Substitutions in an antibody Fv against a bacterial DUF5615 domain-containing protein

The target, a DUF5615 domain-containing protein: MKIKLDENMPAGLVKVLGNLGHDVVPVPDEGLGGRGDLEIWEAAQRVGRFLITQDLDFSDVYRYKPGTHNGIMVVRLRSPGRLALLEKVREIFQTEDTSKWRGSFIVLTDRKIRIRTPQAANAEN

The starting Fv: VH: QVQLLQSGAELVRPGASVTLSCKASGYTFTSLIMHWVKQTPVRGLDWIGAFFPLTEDKASNQKVKGRAILTADKSSSTAYMELRSLTSEDSAVYYCTRYLASFAYDVWGTGTTVTVSS VL: DVLMTQTPLSLPVSLGGQASISCRSSQSLVHYDDNDYLEWYLQKPGQSPKLLIYKVSNRFSGVPDRFSGSGSGTDFTLKISRVETEDLGVYYCFQRYGDYATFGGGTKLEIK

The two are predicted to dock like this:
């Protein structure tokens, strides 16, 4: 899967998720460091990348409706640290079927993953 | 058969440095974070720090900042902790232990006794 | 820093009796929408520590069901029913918070 990491995610995820077979690009490597949320979002969409972020400004499922984008995961750990984020995201990518994540709106917390797929969102509407 | 084999006992002088080793076997060394724990009779177990061999990301207890240097050699599956500027308070047994992401420390090393004496 | 306070420091018990060990954290261990992350370890004489309980109440593989953990927030308890000689040693509670971690001071379980 093609993934873009927001700058608030640990850079080590490039190696972690790359080791799992994903194509991962962080914001700084594309010259987008320090840019606003809208610019980061638009950059990820232009290149067809799934976005992983901690930024709660991306938390509105009605703004980021499944099926209208390339997918997003908002990570919400109570006590985020570099090692903690690396461990949690790695665990989820190893245990979940990521083939269904394109176009999905995903919230990852310390204990749960909540996935709103394009199909499930359409059925609710 | 996951094992963590630690280096032998060390007798060192105050102000010196020591490097402790922890050789992992039975699992993919780069897949899990290695932690270091100090034990004394008075304080019991004290967490020192952690090192992720795949990414080289690390964290350490503020009480040892700048004195504990955590590294690893991926080719030999060996984690290292260098303790600098030793005092008698560093006399302890030191454990390495791996962190399993859905639990905590499921496998512990055999321990290395460090004695700091003048 | 999260401080972990264990009581008692020493716990004499009769064989076959019950033991109860308390661990209190200086701040709540409740995660955003998840259970507390608190663990219990046993170190028997001359051995390395061993995991007993993770996430407050889950027994690790091979741990007898006479060990049980409970609690939430700042107050946690490890209970041992039908204490056996193999249960003797020092018990530690443990938490992690972000990238940092803290052990309790330990409780020595001993036979009366």
């Amino acid at each position: 899967m093609k993934i873009k990491l927001d700058e608030n995610m640990p850079a080590g995820l490039v190696k972690v998720l790359g080791n799992l077979g994903h194509d991962v690009v962080p914001v700084p490597d594309e010259g987008l460091g320090g840019r606003g949320d809208l610019e980061i979002w638009e950059a990820a969409q232009r290149v067809g990348r799934f976005l992983i972020t901690q930024d709660l400004d991306f938390s509105d499922v009605y703004r980021y409706k499944p099926g209208t984008h390339n997918g997003i995961m908002v990570v919400r750990l109570r006590s985020p640290g570099r090692l903690a984020l690396l461990e949690k995201v790695r665990e989820i990518f190893q245990t979940e079927d990521t083939s269904k994540w394109r176009g999905s709106f995903i919230v990852l917390t310390d204990r749960k993953i909540r996935i709103r797929t394009p199909q499930a969102a359409n059925a609710e509407n | 058969q996951v094992q963590l084999l630690q280096s032998g006992a060390e007798l060192v002088r105050p102000g010196a440095s020591v490097t402790l080793s922890c050789k992992a076997s039975g699992y993919t060394f780069t897949s899990l974070i290695m932690h270091w724990v100090k034990q004394t009779p008075v304080r019991g177990l004290d967490w020192i720090g952690a090192f992720f061999p795949l990414t080289e990301d690390k964290a350490s207890n503020q009480k040892v900042k700048g004195r504990a240097i955590l590294t690893a050699d991926k080719s030999s599956s060996t984690a290292y902790m260098e303790l600098r500027s030793l005092t008698s308070e560093d006399s302890a047994v030191y454990y390495c232990t791996r962190y399993l992401a859905s639990f905590a420390y499921d496998v512990w090393g055999t321990g290395t006794t460090v004695t700091v004496s003048s | 820093d999260v401080l972990m306070t264990q009581t008692p420091l020493s716990l004499p018990v009769s064989l076959g009796g019950q033991a109860s060990i308390s661990c209190r954290s200086s701040q709540s261990l409740v995660h955003y929408d998840d259970n507390d992350y608190l663990e219990w370890y046993l170190q028997k004489p001359g051995q390395s520590p061993k995991l007993l309980i993770y996430k407050v109440s889950n027994r690790f593989s091979g741990v007898p069901d006479r060990f049980s953990g409970s609690g939430s927030g700042t107050d946690f308890t490890l209970k041992i029913s039908r204490v056996e000689t193999e249960d003797l040693g020092v018990y530690y509670c443990f938490q992690r918070y972000g990238d940092y971690a803290t052990f309790g001071g330990g409780t020595k379980l001993e036979i009366k």

The site spans a helical face of the target, where hydrophobic V16, L83 and L86 lie among charged R82, E87 and R90, and loops carrying R78, S79, D110 and R111. Binder residues are always marked heavy or light, all others belong to the target, and numbering is sequential along each chain. Every structure and outcome here is a computed prediction, untested by experiment.

Each step starts from the best design so far, and its substitutions carry forward only where stated.

Problem 1. Heavy I33 in CDR-H1 packs against L83 and E87, and light Y32 in CDR-L1 against R76. True or false: heavy I33K + light Y32D would cost predicted binding.

Solution. True. Predicted binding falls sharply, and no reliable complex emerges. Putting charges at two packing positions may be responsible, though their effects cannot be separated.

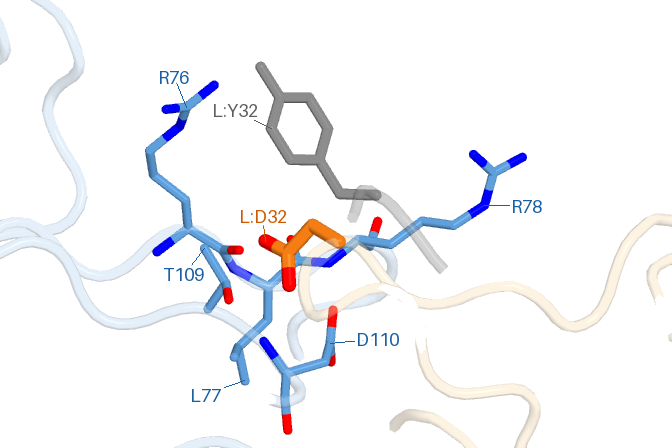
Light Y32D laid onto the earlier pose near target R76, L77 and R78, with the old side chain gray, the new one orange and target residues blue. Here and below, any dashes link polar atoms that lie close in one sampled model; the text follows the consensus of the predictions, so the two can differ.

Problem 2. The backbone of heavy S31 in CDR-H1 hydrogen-bonds to R90, while heavy D57 in CDR-H2 forms a salt bridge with R82 and touches L86. What happens with heavy S31A + heavy D57E?

Solution. Predicted binding decreases. Heavy A31 keeps the backbone bond, but heavy E57 loses the salt bridge and only grazes the target. The longer acid probably fits poorly, and new CDR-H3 contacts do not compensate.

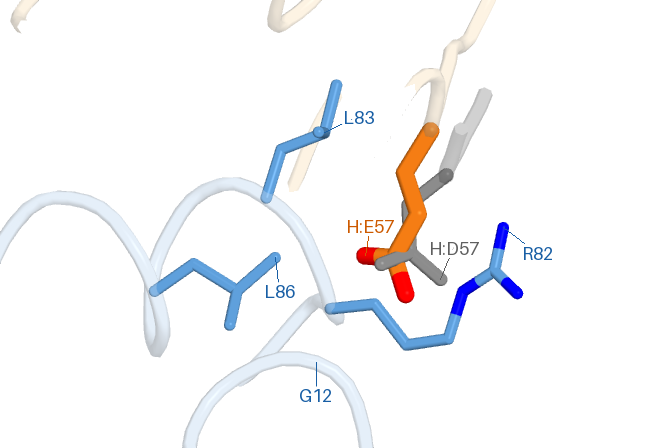
Heavy D57E with target G12, R82, L83 and L86.

Problem 3. In CDR-L3, light Y97 rests on S79, and light D99 hydrogen-bonds to the backbone of R82, L83 and A84. Explain what light Y97E + light D99N does.

Solution. It severely impairs modelled binding, leaving no dependable pose. Aspartate suits the exposed backbone amides at the start of a helix, so neutral asparagine may serve less well. Losing the tyrosine could also matter.

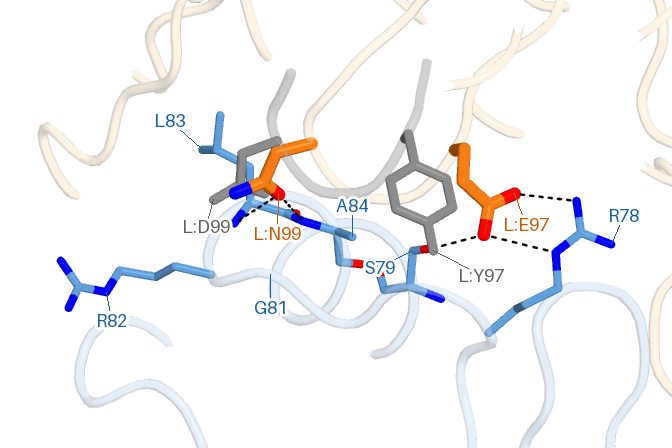
Light Y97E + light D99N with target S79, R82, L83 and A84.

Problem 4. Heavy Y99 in CDR-H3 just brushes E87, which forms a salt bridge with light R96 in CDR-L3. Would heavy Y99H + light R96E loosen the binder's grip?

Solution. No, the predicted grip stays about the same. The salt bridge goes, as does one between light D33 and R114. However, heavy H99 hydrogen-bonds to E87, and the backbones of light E96, heavy A101 and heavy S102 bond to R78, E87 and E91 respectively. Gains and losses apparently balance.

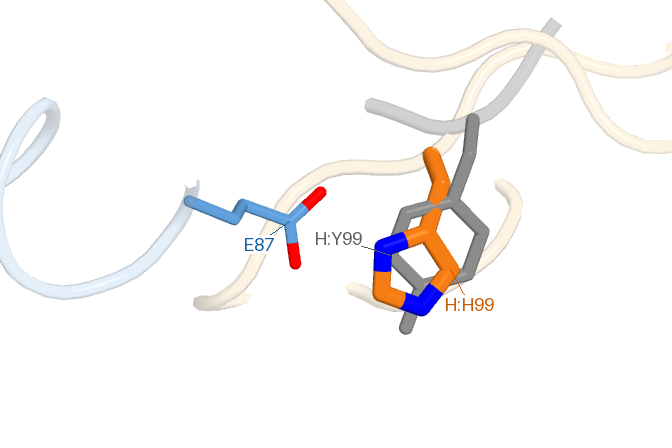
Heavy Y99H with target E87.

Problem 5. Heavy D57 pairs with the charge of R82, and light D99 holds the backbone from R82 to A84. True or false: heavy D57Y + light D99L would weaken predicted binding.

Solution. True, and greatly, with no trustworthy pose remaining. Neither replacement can reproduce a carboxylate's interactions around R82, which probably explains the loss.

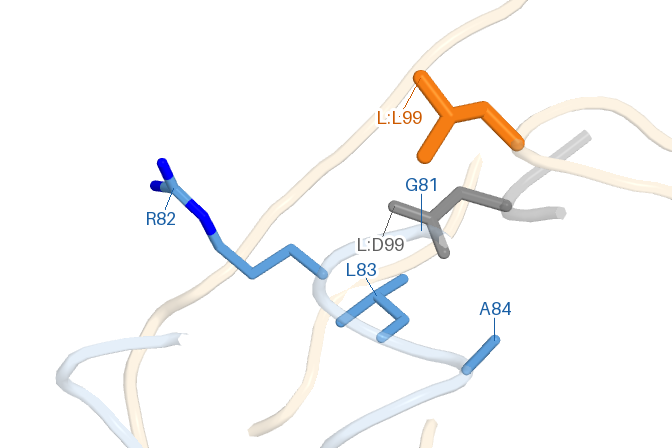
Light D99L laid onto the earlier pose beside target G81, R82, L83 and A84.

Problem 6. Heavy S31 meets R90 through its backbone, and heavy I33 lies against L83 and E87. Suppose heavy S31W + heavy I33L is introduced. What happens?

Solution. Predicted binding increases, and both substitutions are kept. Heavy W31 retains the backbone bond and spreads over V16, N19, L20 and R90, while heavy L33 preserves the earlier packing. Covering this partly hydrophobic patch plausibly helps, although the tryptophan is not tested alone.

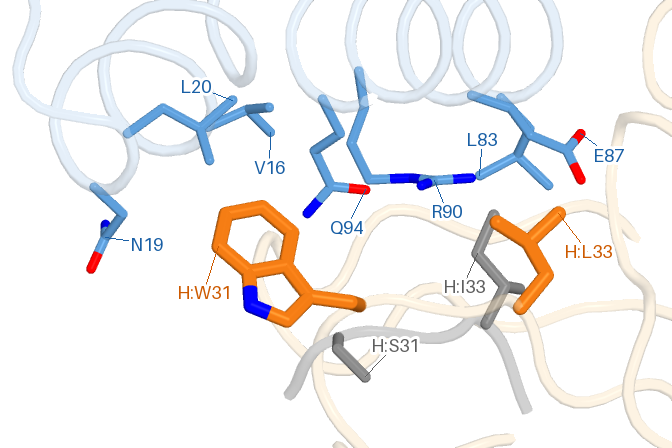
Heavy S31W + heavy I33L with target V16, N19, L20, L83, E87 and R90.

Problem 7. Heavy F52 in CDR-H2 covers V16 and L86, and light Y37 in CDR-L1 touches D110. Explain the effect of heavy F52D + light Y37N.

Solution. It impairs computed binding. Heavy D52 gains a salt bridge with R90, but light N37 scarcely reaches the target, and heavy W31 leaves V16, N19 and L20. The ion pair seems a poor trade for aromatic packing.

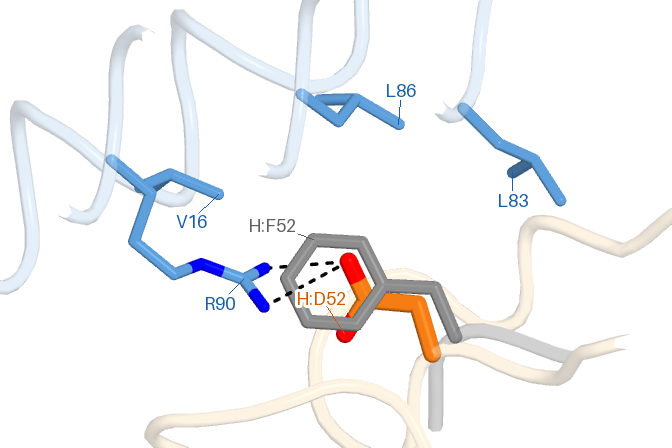
Heavy F52D with target V16, L83, L86 and R90.

Problem 8. Heavy L33 sits against L83 and E87, while light L29 in CDR-L1 skims R78. Would the heavy L33G + light L29V variant lose grip?

Solution. Yes, its grip is predicted to loosen. Light V29 remains marginal, heavy G33 gives up the packing, and heavy W31 again leaves the V16 patch. Removing the heavy-chain leucine may let the interface shift.

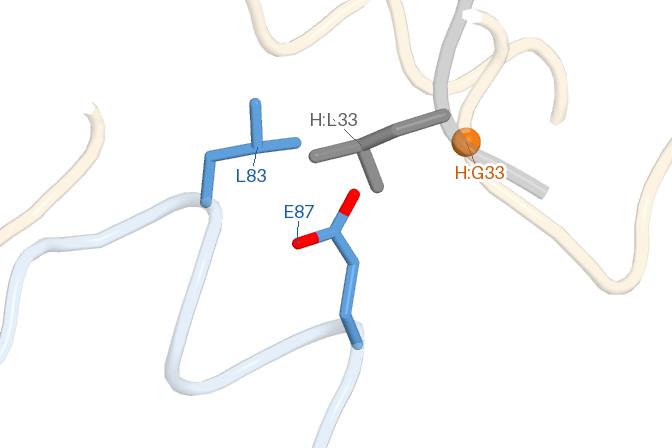
Heavy L33G with target L83 and E87.

Problem 9. Heavy K58 in CDR-H2 grazes L83, heavy A101 in CDR-H3 touches E87, and light K55 in CDR-L2 has no consistent partner. True or false: heavy K58S + heavy A101S + light K55Y would cost predicted binding.

Solution. False. Predicted binding improves, and all three carry forward. Heavy S101 adds a hydrogen bond to E91, and light Y55 lies against R111. Either contact could help, as could removing two lysines near an arginine-rich surface.

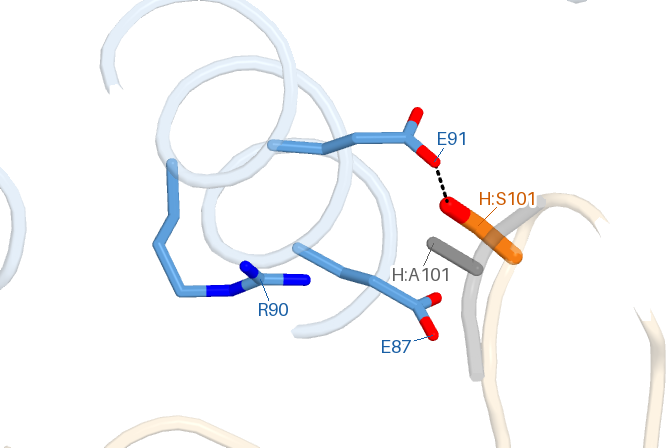
Heavy A101S with target E87, R90 and E91.

Problem 10. Heavy W31 covers V16, N19, L20, R90 and Q94, and light R96 pairs with E87. What happens on introducing heavy W31N + light R96H?

Solution. Modelled binding drops steeply, and no convincing pose is found. Lost tryptophan packing may contribute, but the contacts do not explain the severity, since earlier designs hold a pose without either residue.

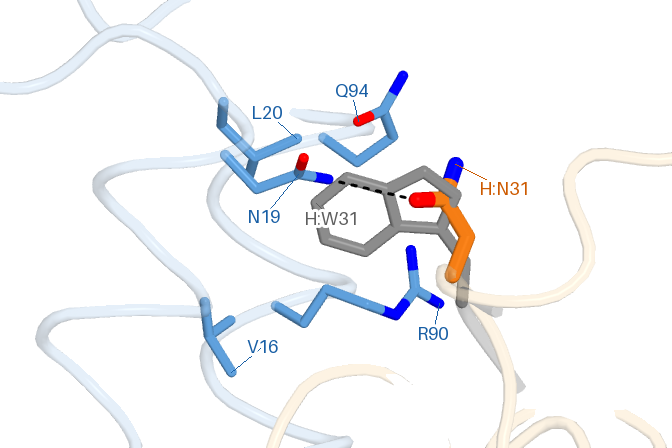
Heavy W31N with target V16, N19, L20, R90 and Q94.

Problem 11. Light Y97 rests on S79, and light G98 bonds to it backbone to backbone. Explain what light Y97L + light G98Y does.

Solution. It greatly impairs predicted binding, leaving the binder's placement uncertain. A bulky replacement for glycine may distort this close approach by CDR-L3, and losing the neighbouring ring may add to the cost.

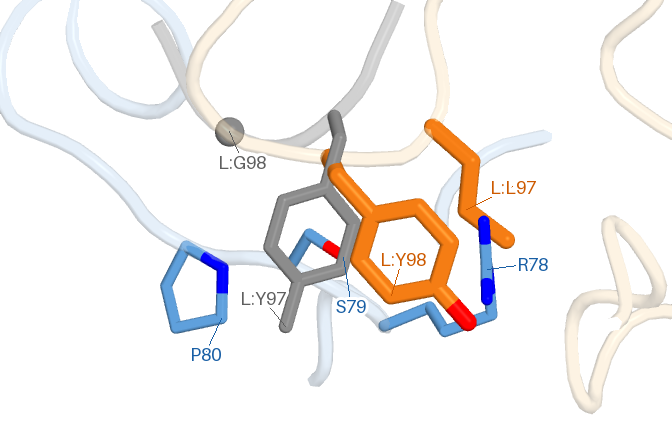
Light Y97L + light G98Y laid onto the earlier pose near target R78, S79 and P80.

Problem 12. Light D34 in CDR-L1 now makes no lasting contact, while light R96 still pairs with E87. Would light D34E + light R96K loosen the grip?

Solution. No, the expected grip is about the same. Light K96 preserves the salt bridge, and light E34 hydrogen-bonds to T109 and the R111 backbone. These added bonds may only repay the cost of displacing water.

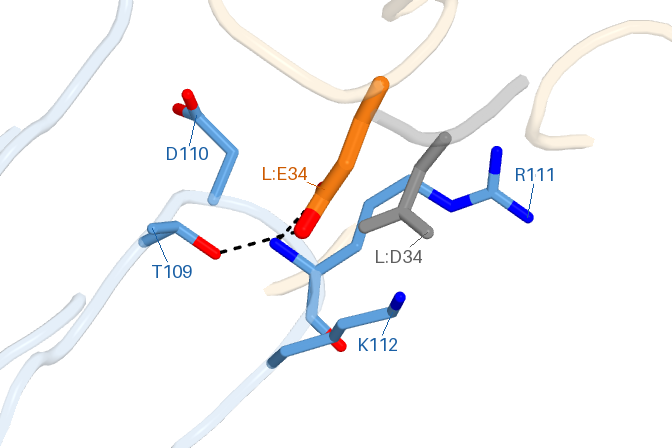
Light D34E with target T109, D110, R111 and K112.

Problem 13. In CDR-L1, the light V30 backbone bonds to R78, and light H31 touches R78, D110 and R111. True or false: light V30L + light H31D would reduce predicted binding.

Solution. False. Predicted binding rises, and the pair is kept. Light L30 retains the backbone bond, and the heavy S58 backbone gains one to R82. Yet light D31 sits against the like-charged D110, so the local contacts do not readily explain the gain. Nearby target arginines may offset the repulsion.

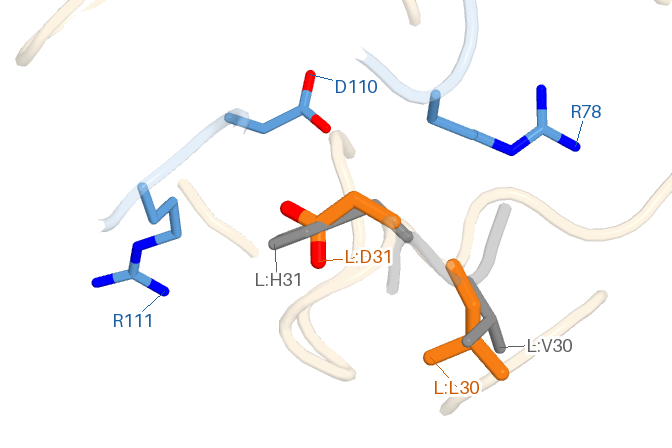
Light V30L + light H31D with target R78, D110 and R111.

Problem 14. Heavy L33 contacts L83 and E87, light Y55 contacts R111, and light Y97 contacts R78 and S79. What happens with heavy L33Y + light Y55W + light Y97F?

Solution. Computed binding decreases. All three keep their partners, and heavy Y33 adds hydrogen bonds to the target backbone. However, heavy L54 loses its packing against K15, and light N35 its hydrogen bond to R111. The larger rings may displace their neighbours.

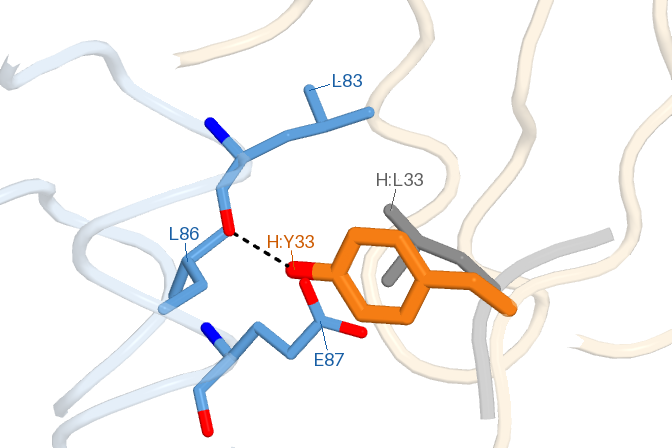
Heavy L33Y with target L83, L86 and E87.

Problem 15. In CDR-H3, heavy S102 hydrogen-bonds to E91, and heavy A104 has no regular target contact. Explain the effect of heavy S102P + heavy A104S.

Solution. It leaves predicted binding roughly unchanged. Neither new residue steadily engages the target, and light R96 loses its salt bridge. The lost interactions seem dispensable, or are offset as heavy W31 reaches Q94 and light D33 packs against R111.

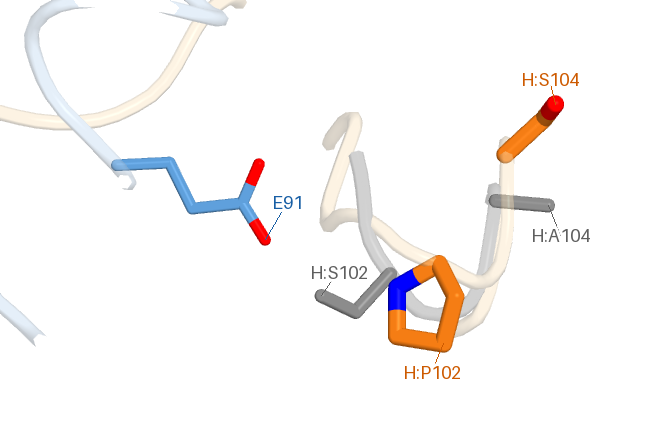
Heavy S102P + heavy A104S with target E91.

The best design overall comes from step 13 and is predicted to bind far better than the start. It carries heavy S31W + I33L + K58S + A101S and light V30L + H31D + K55Y.

Its sequence: VH: QVQLLQSGAELVRPGASVTLSCKASGYTFTWLLMHWVKQTPVRGLDWIGAFFPLTEDSASNQKVKGRAILTADKSSSTAYMELRSLTSEDSAVYYCTRYLSSFAYDVWGTGTTVTVSS VL: DVLMTQTPLSLPVSLGGQASISCRSSQSLLDYDDNDYLEWYLQKPGQSPKLLIYYVSNRFSGVPDRFSGSGSGTDFTLKISRVETEDLGVYYCFQRYGDYATFGGGTKLEIK

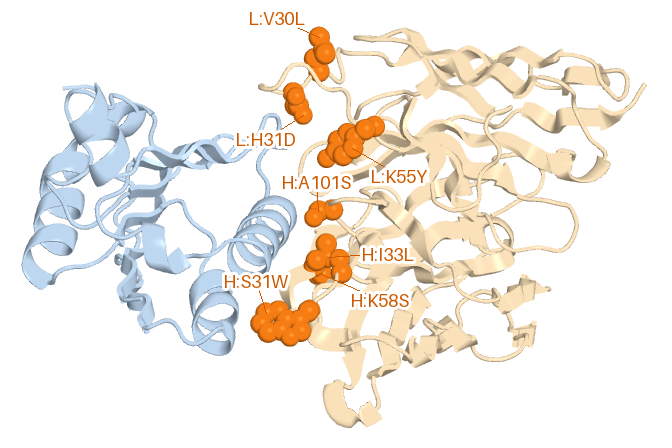
The final complex, with the target pale blue, the binder pale orange and side chains that differ from the start as orange spheres.

On the target's helical face, the predictions favor hydrophobic packing from heavy W31, heavy F52 and a medium-sized aliphatic residue at heavy 33, with heavy S101 offering a hydroxyl to E91. Around R82 they favor short acids at heavy 57 and light 99. Along the target loops they favor glycine at light 98, tyrosines at light 32, 37, 55 and 97, and an acidic CDR-L1. Light 34, light 96 and heavy 102 appear more tolerant.

Because the substitutions come in groups, these preferences are inferences. They argue against trading packing residues for charges, emptying or overfilling heavy 33, crowding light 98, or assuming that an extra hydrogen bond improves a design.